The target is a YbjN domain-containing protein from Rhodobacterales.

Target sequence: MNINLGIVGAMSAAVLMGTASLAEVTASNASTILDALHEYGYTGTMEKDSDGDPKIASKVSKTDFDVYFYGCTENTNCKSVIFKAGYNLKNGISALKINEWNRNKRFSRAYIDDESDPFLEMDVNLDYDGVGSENFQDTLDWWRVSVENFEDFIDW

Starting minibinder sequence: NEEAKLRRLLNRKISALLFKLAQESSDPEERRRLTAAAEAIVDENAELEEEAREAGEDGGDDDDDDRQ

The two are predicted to dock like this:
Amino acid sequence: MNINLGIVGAMSAAVLMGTASLAEVTASNASTILDALHEYGYTGTMEKDSDGDPKIASKVSKTDFDVYFYGCTENTNCKSVIFKAGYNLKNGISALKINEWNRNKRFSRAYIDDESDPFLEMDVNLDYDGVGSENFQDTLDWWRVSVENFEDFIDW
Amino acid sequence: NEEAKLRRLLNRKISALLFKLAQESSDPEERRRLTAAAEAIVDENAELEEEAREAGEDGGDDDDDDRQ
């Protein structure tokens, strides 16, 4: 007796995926960025900038960087961050070389100050609901790769 | 090389755990010790990552199309 098992036994558990409340990364809660840095494998020191807004000091590869918080109300409930690294180069770097970076690289921007010292920055919008933790971990990977490539680019 | 990748992954998880344990501790001395331990692992992993970059520069197979 053959029992036909071709019955549609594909119960797609089209489970109503309840929106599990995932840990979100937002600039309104600076500790979520600190926790994300730690999860990625970075250090992080919570500080305040000169305006009293949150700031996180960290490092990657050969680069010290800061995470600055922007769009704050009374030094809290910030809307976005900038990852920022500055480099003190003995002979500086030309604007043309910096332009080469900006033409060819994504997810970062570079510039020089009045002493021709280069800076690397990455802006991240974290307003409203922010982003999911996996999304932000990927953003941290972009930052790491950008820093590593920039170090080579400027001979750091 | 697969062992080196696994070691770096495990180190990241260990450091993340130690930071979490430090944040949950109410004893300032314990927090300092756990934080220092986590930071030491991060520093070791940075050395291992640099070694991996130097070894991988010959292969050129580290490209992520979105990250180049």

Every structure and binding outcome here comes from computation rather than measurement.

## Mutant 1: F19T and Q23F

We begin in the binder's first helix. Given F19T and Q23F, the model expects greatly diminished binding. In the starting design, Phe19 rests against the target's His38 and Thr43, and Gln23 hydrogen bonds to its Asp35. The mutant has no reliable placement on the target. Either replacement could be responsible, and we keep the starting design.

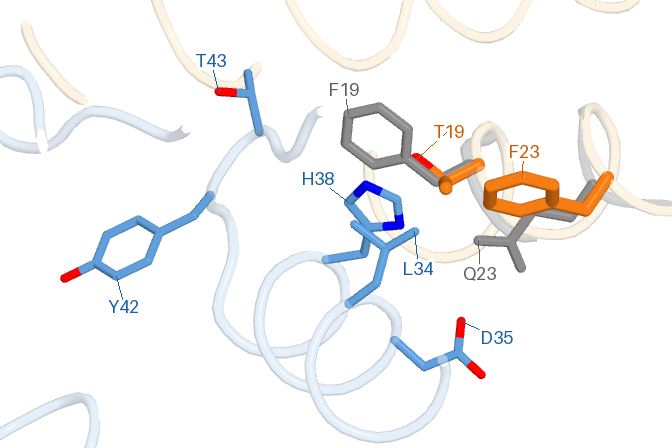
F19T and Q23F overlaid on the earlier pose, with old side chains gray, new ones orange, and target residues, including Asp35, His38 and Thr43, blue. Each close-up shows one of several predicted models, with close polar atoms joined by dashes; a bond that most other predictions lack is treated as absent in the text.

## Mutant 2: R12K and D62T

Taken together, R12K in the first helix and D62T in the binder's tail may well give tighter predicted binding. Lys12 sits against target Gly41, just as arginine does. Thr62 grazes target Arg144, where aspartate has no lasting contact, and binder Gln68 gains a backbone hydrogen bond with target Arg106. We cannot divide the credit, and both replacements enter the running best.

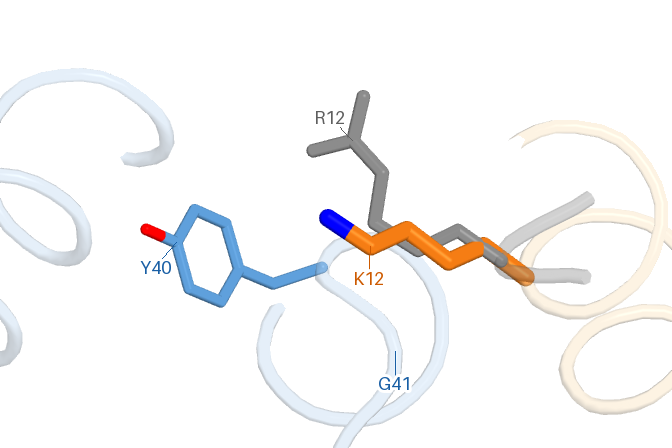
R12K beside target Tyr40 and Gly41.

## Mutant 3: Q23N

In this binder, Q23N is predicted to reduce binding sharply. Gln23 reaches from the first helix to hydrogen bond with target Asp35, whereas with asparagine no convincing complex emerges. The amide is the same but the side chain is one carbon shorter, so reach may matter here. We keep glutamine.

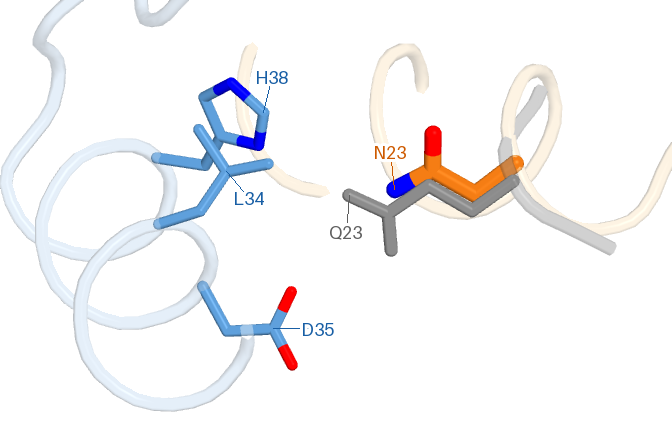
Q23N near target Leu34, Asp35 and His38.

## Mutant 4: R67E

With R67E in the tail, the binder is expected to bind less avidly. Arg67 forms salt bridges with target Asp138 and Asp141 and lies against Trp142 and Val145. Glu67 only brushes target Lys105 and Arg106, the binder shifts, and its Gln68 loses the backbone bond. That acidic patch plausibly prefers a positive partner, so arginine stays.

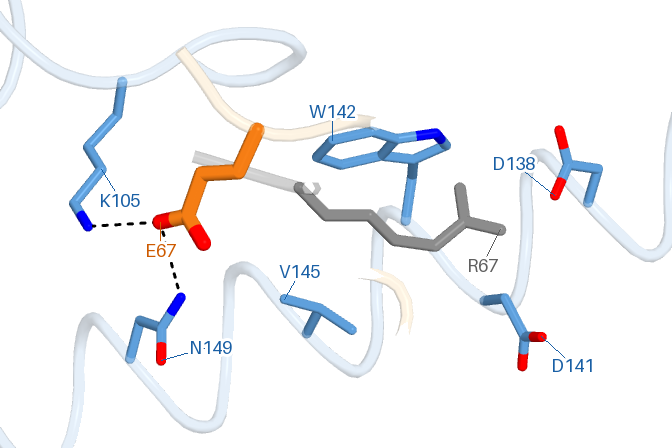
R67E with target residues including Lys105, Asp138, Asp141 and Trp142.

## Mutant 5: S15M and D64Q

Given S15M in the first helix and D64Q in the tail, we would expect much weaker binding from the model. Neither original residue does much at the interface: Ser15 skims target Gly41, and Asp64 skims target Arg144 and Val145. Yet the mutant cannot be placed with confidence. Such light contacts do not explain the result, and we take neither replacement.

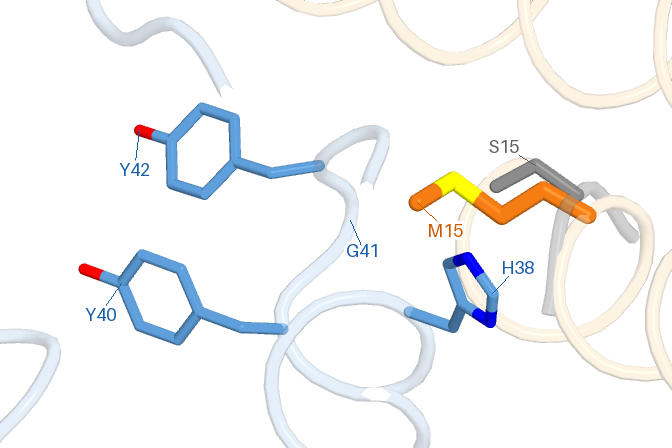
S15M overlaid on the earlier pose, near target His38, Tyr40, Gly41 and Tyr42.

## Mutant 6: K12Y and F19Y

The mutant carrying K12Y and F19Y is predicted to bind far less tightly than the running best. These first-helix positions normally meet target Gly41 and the His38 and Thr43 pair, respectively. With two tyrosines, no dependable pose appears. A ring at 12 or an extra hydroxyl at 19 might fit poorly, but we cannot tell which. Both are dropped.

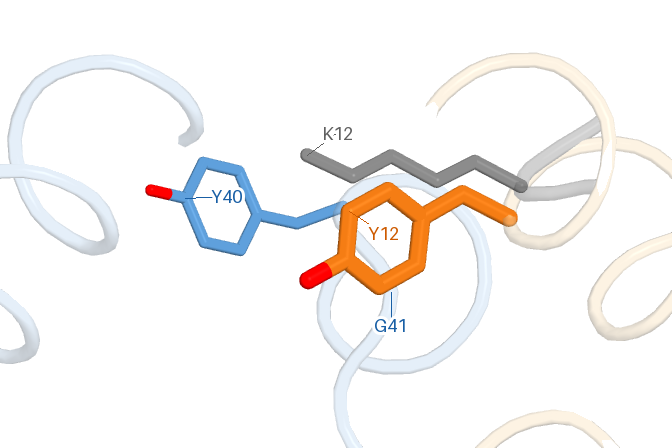
K12Y beside target Tyr40 and Gly41.

## Mutant 7: V42I

Now to the binder's second helix, where V42I reduces computed binding. Valine and isoleucine both nestle against target Gly41, Tyr42 and Thr43, so the contacts alone offer no explanation. Perhaps the fit is already close enough that one more carbon is awkward. Val42 stays.

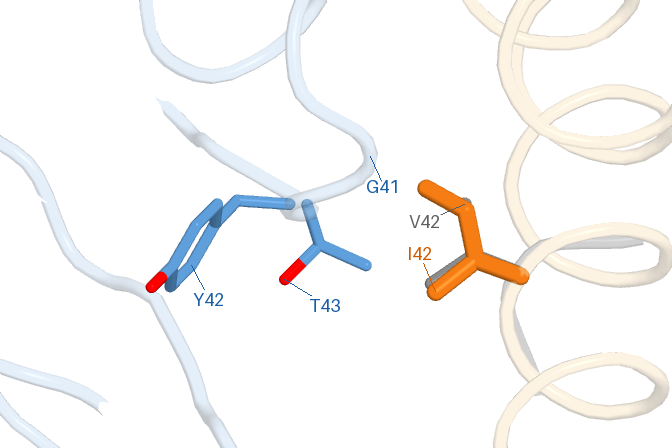
V42I against target Gly41, Tyr42 and Thr43.

## Mutant 8: K12L

With K12L, the modelled binder may well bind much less avidly. Lys12 lies against target Gly41, and leucine leaves the complex without a trustworthy arrangement. This time position 12 is isolated. Since arginine and lysine both support a pose, we can infer a preference for a long, flexible, positive side chain. We retain lysine.

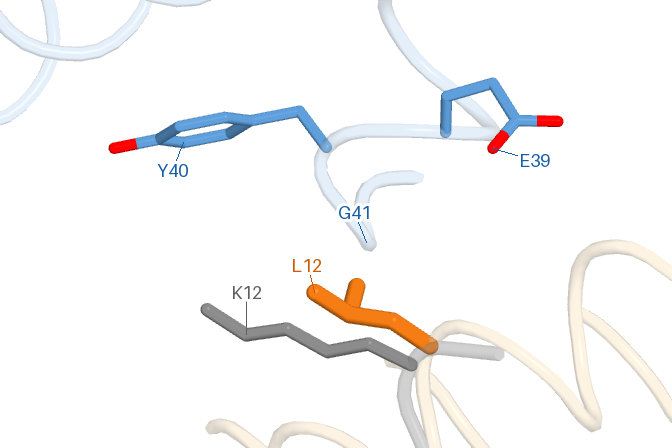
K12L overlaid on the earlier pose, near target Glu39, Tyr40 and Gly41.

## Mutant 9: F19I and D64E

Given F19I and D64E, the model expects a large drop in binding. Phe19 covers target His38 and Thr43, while the tail's Asp64 makes only glancing contact. The mutant finds no settled position. Branched isoleucine may be a poor substitute for a flat ring, although the tail replacement could contribute too. Neither goes forward.

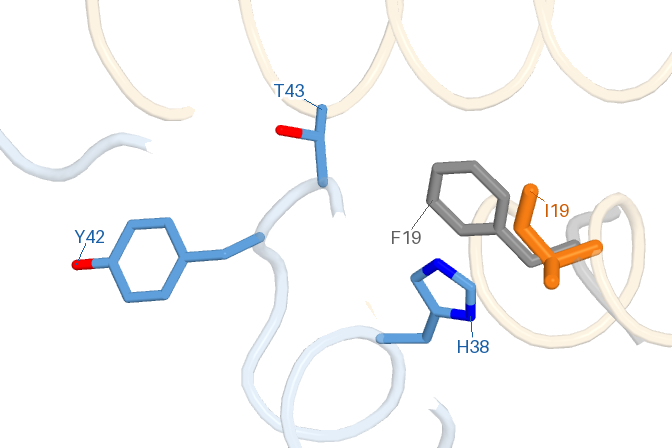
F19I overlaid on the earlier pose, near target His38, Tyr42 and Thr43.

## Mutant 10: F19L and V42F

Taken as a pair, F19L and V42F give far weaker predicted binding than the running best. Phe19 and Val42 approach target Thr43 from different helices, and shrinking one while enlarging the other yields no credible pose. Crowding at 42 would agree with the isoleucine result, but is not isolated here. We discard both.

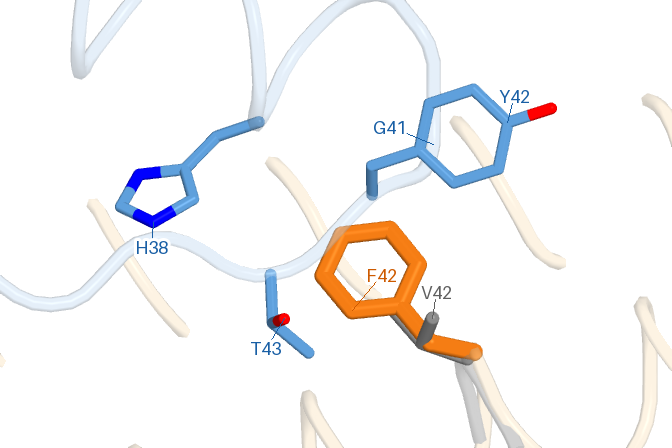
V42F overlaid on the earlier pose, near target His38, Gly41, Tyr42 and Thr43.

## Mutant 11: F19L and V42N

In this binder, F19L with V42N greatly reduces expected binding. Again, the packing around target Thr43 gives way to an uncertain placement. Asparagine puts a polar amide where valine offers a nonpolar surface, which may be costly, though the shared F19L could account for both this result and the previous one. The running best stands.

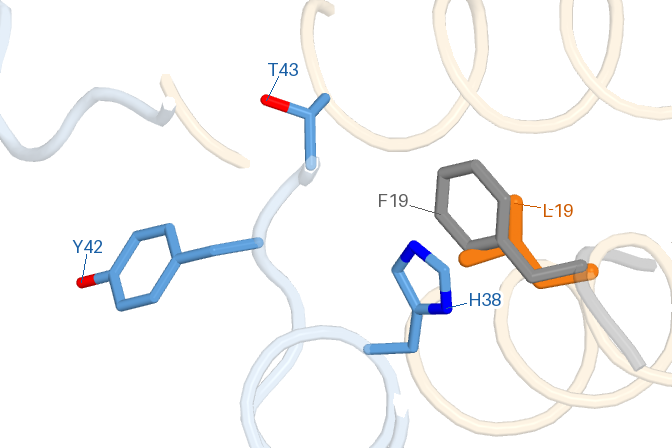
F19L overlaid on the earlier pose, near target His38, Tyr42 and Thr43.

## Mutant 12: A46Q

With A46Q in the second helix, the binder is predicted to bind much more avidly. Alanine makes no persistent contact. Glutamine hydrogen bonds to the backbone of target Gly41 and Lys59 and leans on Val60, so its length and amide probably let it reach polar groups that alanine cannot.

Notice that the pose also moves. Binder Arg53 and Arg67 come near the similarly charged target Arg144, and binder Gln23 loses its bond to target Asp35, which is apparently dispensable in this arrangement. Gln46 joins the running best.

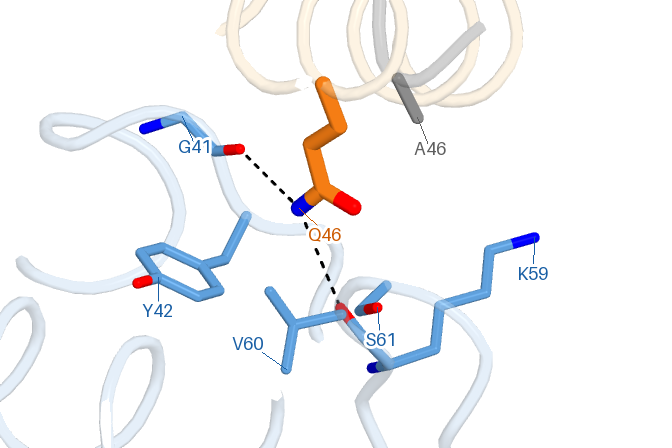
A46Q among target Gly41, Tyr42, Lys59, Val60 and Ser61.

## Mutant 13: Q46S and R67E

Given Q46S and R67E, the model expects severely diminished binding. Ser46 just grazes target Ser61, without glutamine's bonds to the backbone. Glu67 gives up the salt bridges to target Asp138 and Asp141 for a faint touch on Arg106. Both losses probably matter, considering the earlier single replacements, and we adopt neither change.

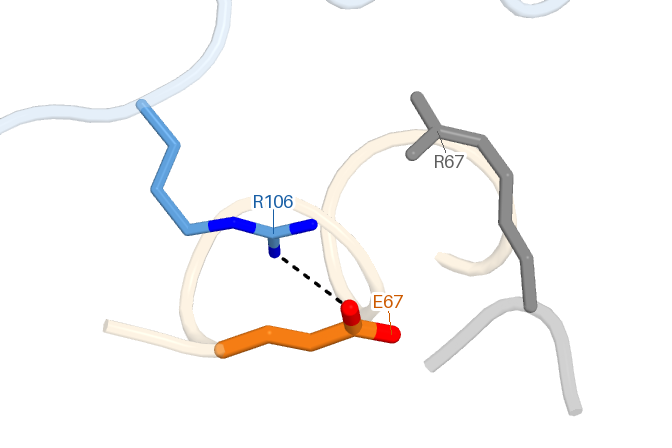
R67E near target Arg106, with the old binder overlaid on the new pose.

## Mutant 14: K12F and R67T

The mutant combining K12F and R67T is computed to bind far less tightly than the running best. It removes two positive side chains, one against target Gly41 and one paired with target Asp138 and Asp141, and no clear binding mode remains. This fits our earlier inferences at both positions without separating them. Both are set aside.

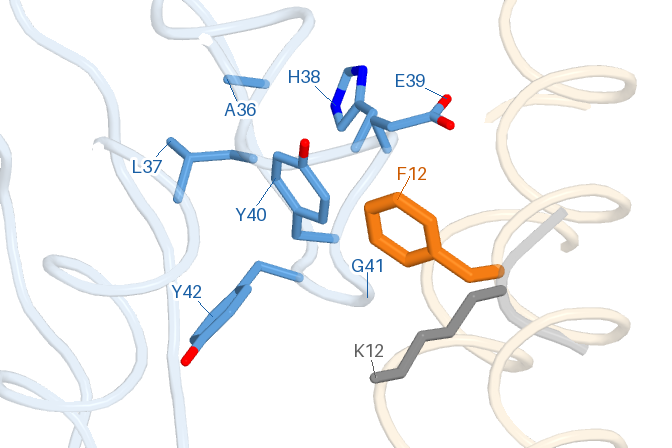
K12F overlaid on the earlier pose, along the target stretch from Ala36 to Tyr42.

## Mutant 15: D43G and D64E

Here, D43G with D64E strongly reduces predicted binding. In the tail, Glu64 gains a salt bridge to target Arg144 and contact with Val145. In the second helix, however, Gly43 loses aspartate's salt bridge to target Lys59, and binder Gln46 comes off target Val60. Glycine may also loosen the helix. A new salt bridge, then, does not guarantee a better design, and we keep both aspartates.

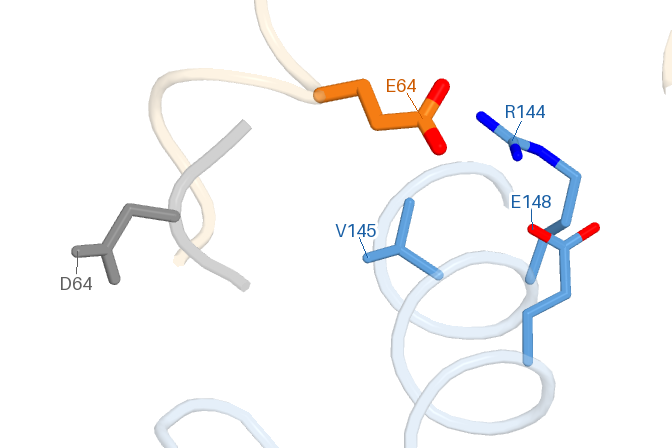
D64E near target Arg144, Val145 and Glu148, with the old binder overlaid on the new pose.

## Mutant 16: D63R and D65Q

With D63R and D65Q, the modelled binder may well bind more avidly. Neither tail aspartate has a stable target contact. Arg63 now takes over from binder Arg67 in pairing with target Asp138 and Asp141. Gln65 tucks against target residues including Trp101, Trp142 and Val145, and hydrogen bonds to Ser146, Asn149 and the Arg106 backbone.

The neighbours join in: binder Asp61 pairs with target Arg144, and binder Asp66 with target Lys105. The tail seems to gain as a unit, and both replacements enter the running best.

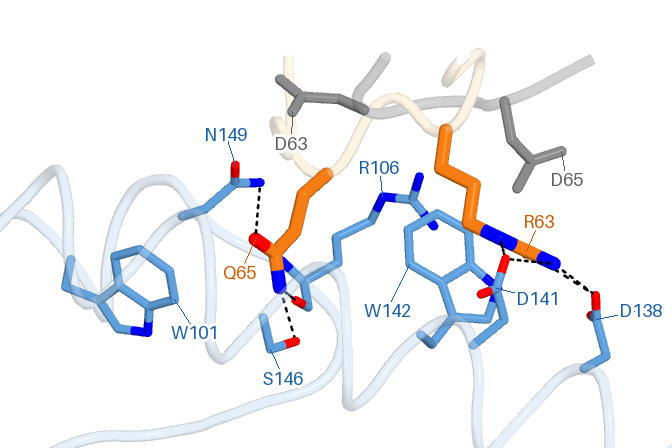
D63R and D65Q near target Trp101, Arg106, Asp138, Asp141 and Asn149, with the old binder overlaid on the new pose.

## Mutant 17: Q65E

Given Q65E, the model expects diminished binding. Glu65 holds none of glutamine's contacts. The pose shifts, binder Asp64 replaces Asp61 as the partner of target Arg144, and binder Arg67 returns to target Asp138. Glutamate has nearly the same shape, but its side chain is charged and cannot donate hydrogen bonds, which probably suits this tryptophan-lined site poorly. We keep Gln65.

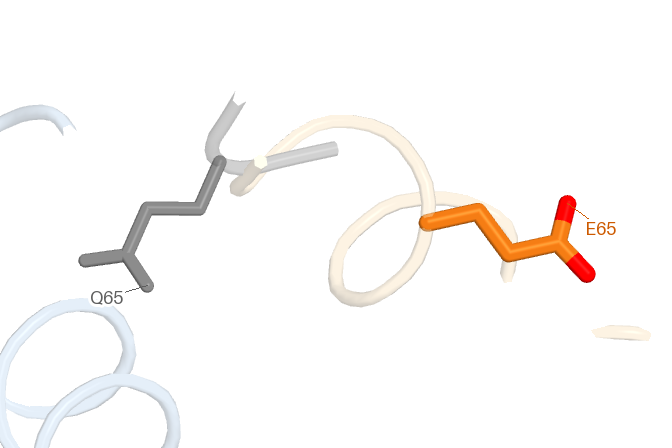
Q65E, with the old binder overlaid on the new pose.

## What this target wants

The best design overall is mutant 16, carrying R12K, A46Q, D62T, D63R and D65Q, with predicted binding far better than at the start.

Final sequence: NEEAKLRRLLNKKISALLFKLAQESSDPEERRRLTAAAEAIVDENQELEEEAREAGEDGGDTRDQDRQ

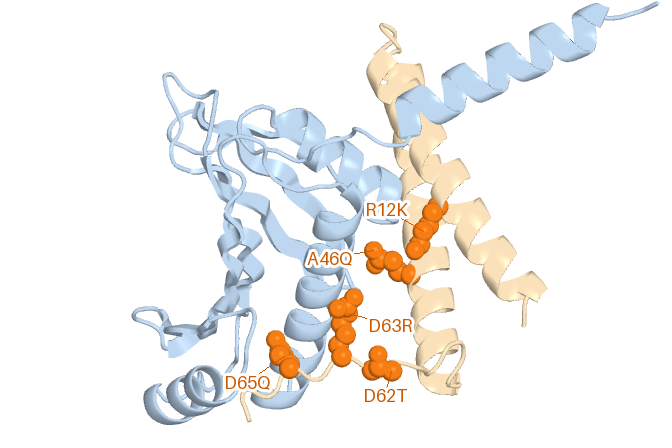
The final complex, with the target pale blue, the binder pale orange, and side chains that differ from the start as orange spheres.

On the binder's helices, the predictions favor close packing along the target stretch from His38 to Thr43: lysine at 12, compact valine at 42, and probably phenylalanine at 19, although that residue is never replaced alone. They favor glutamine at 46 to reach the target's backbone, and seemingly an acid at 43 to meet target Lys59. Glutamine also outperforms asparagine at 23, even though its hydrogen bond later disappears.

In the tail, they favor an arginine facing target Asp138 and Asp141, finally supplied by position 63, and a neutral amide at 65 beside target Trp101 and Trp142, with nearby aspartates meeting target Lys105 and Arg144.

They discourage leucine, and possibly rings, at binder position 12, extra bulk at 42, and glutamate either at 65 or in place of the arginine serving the target's acidic patch.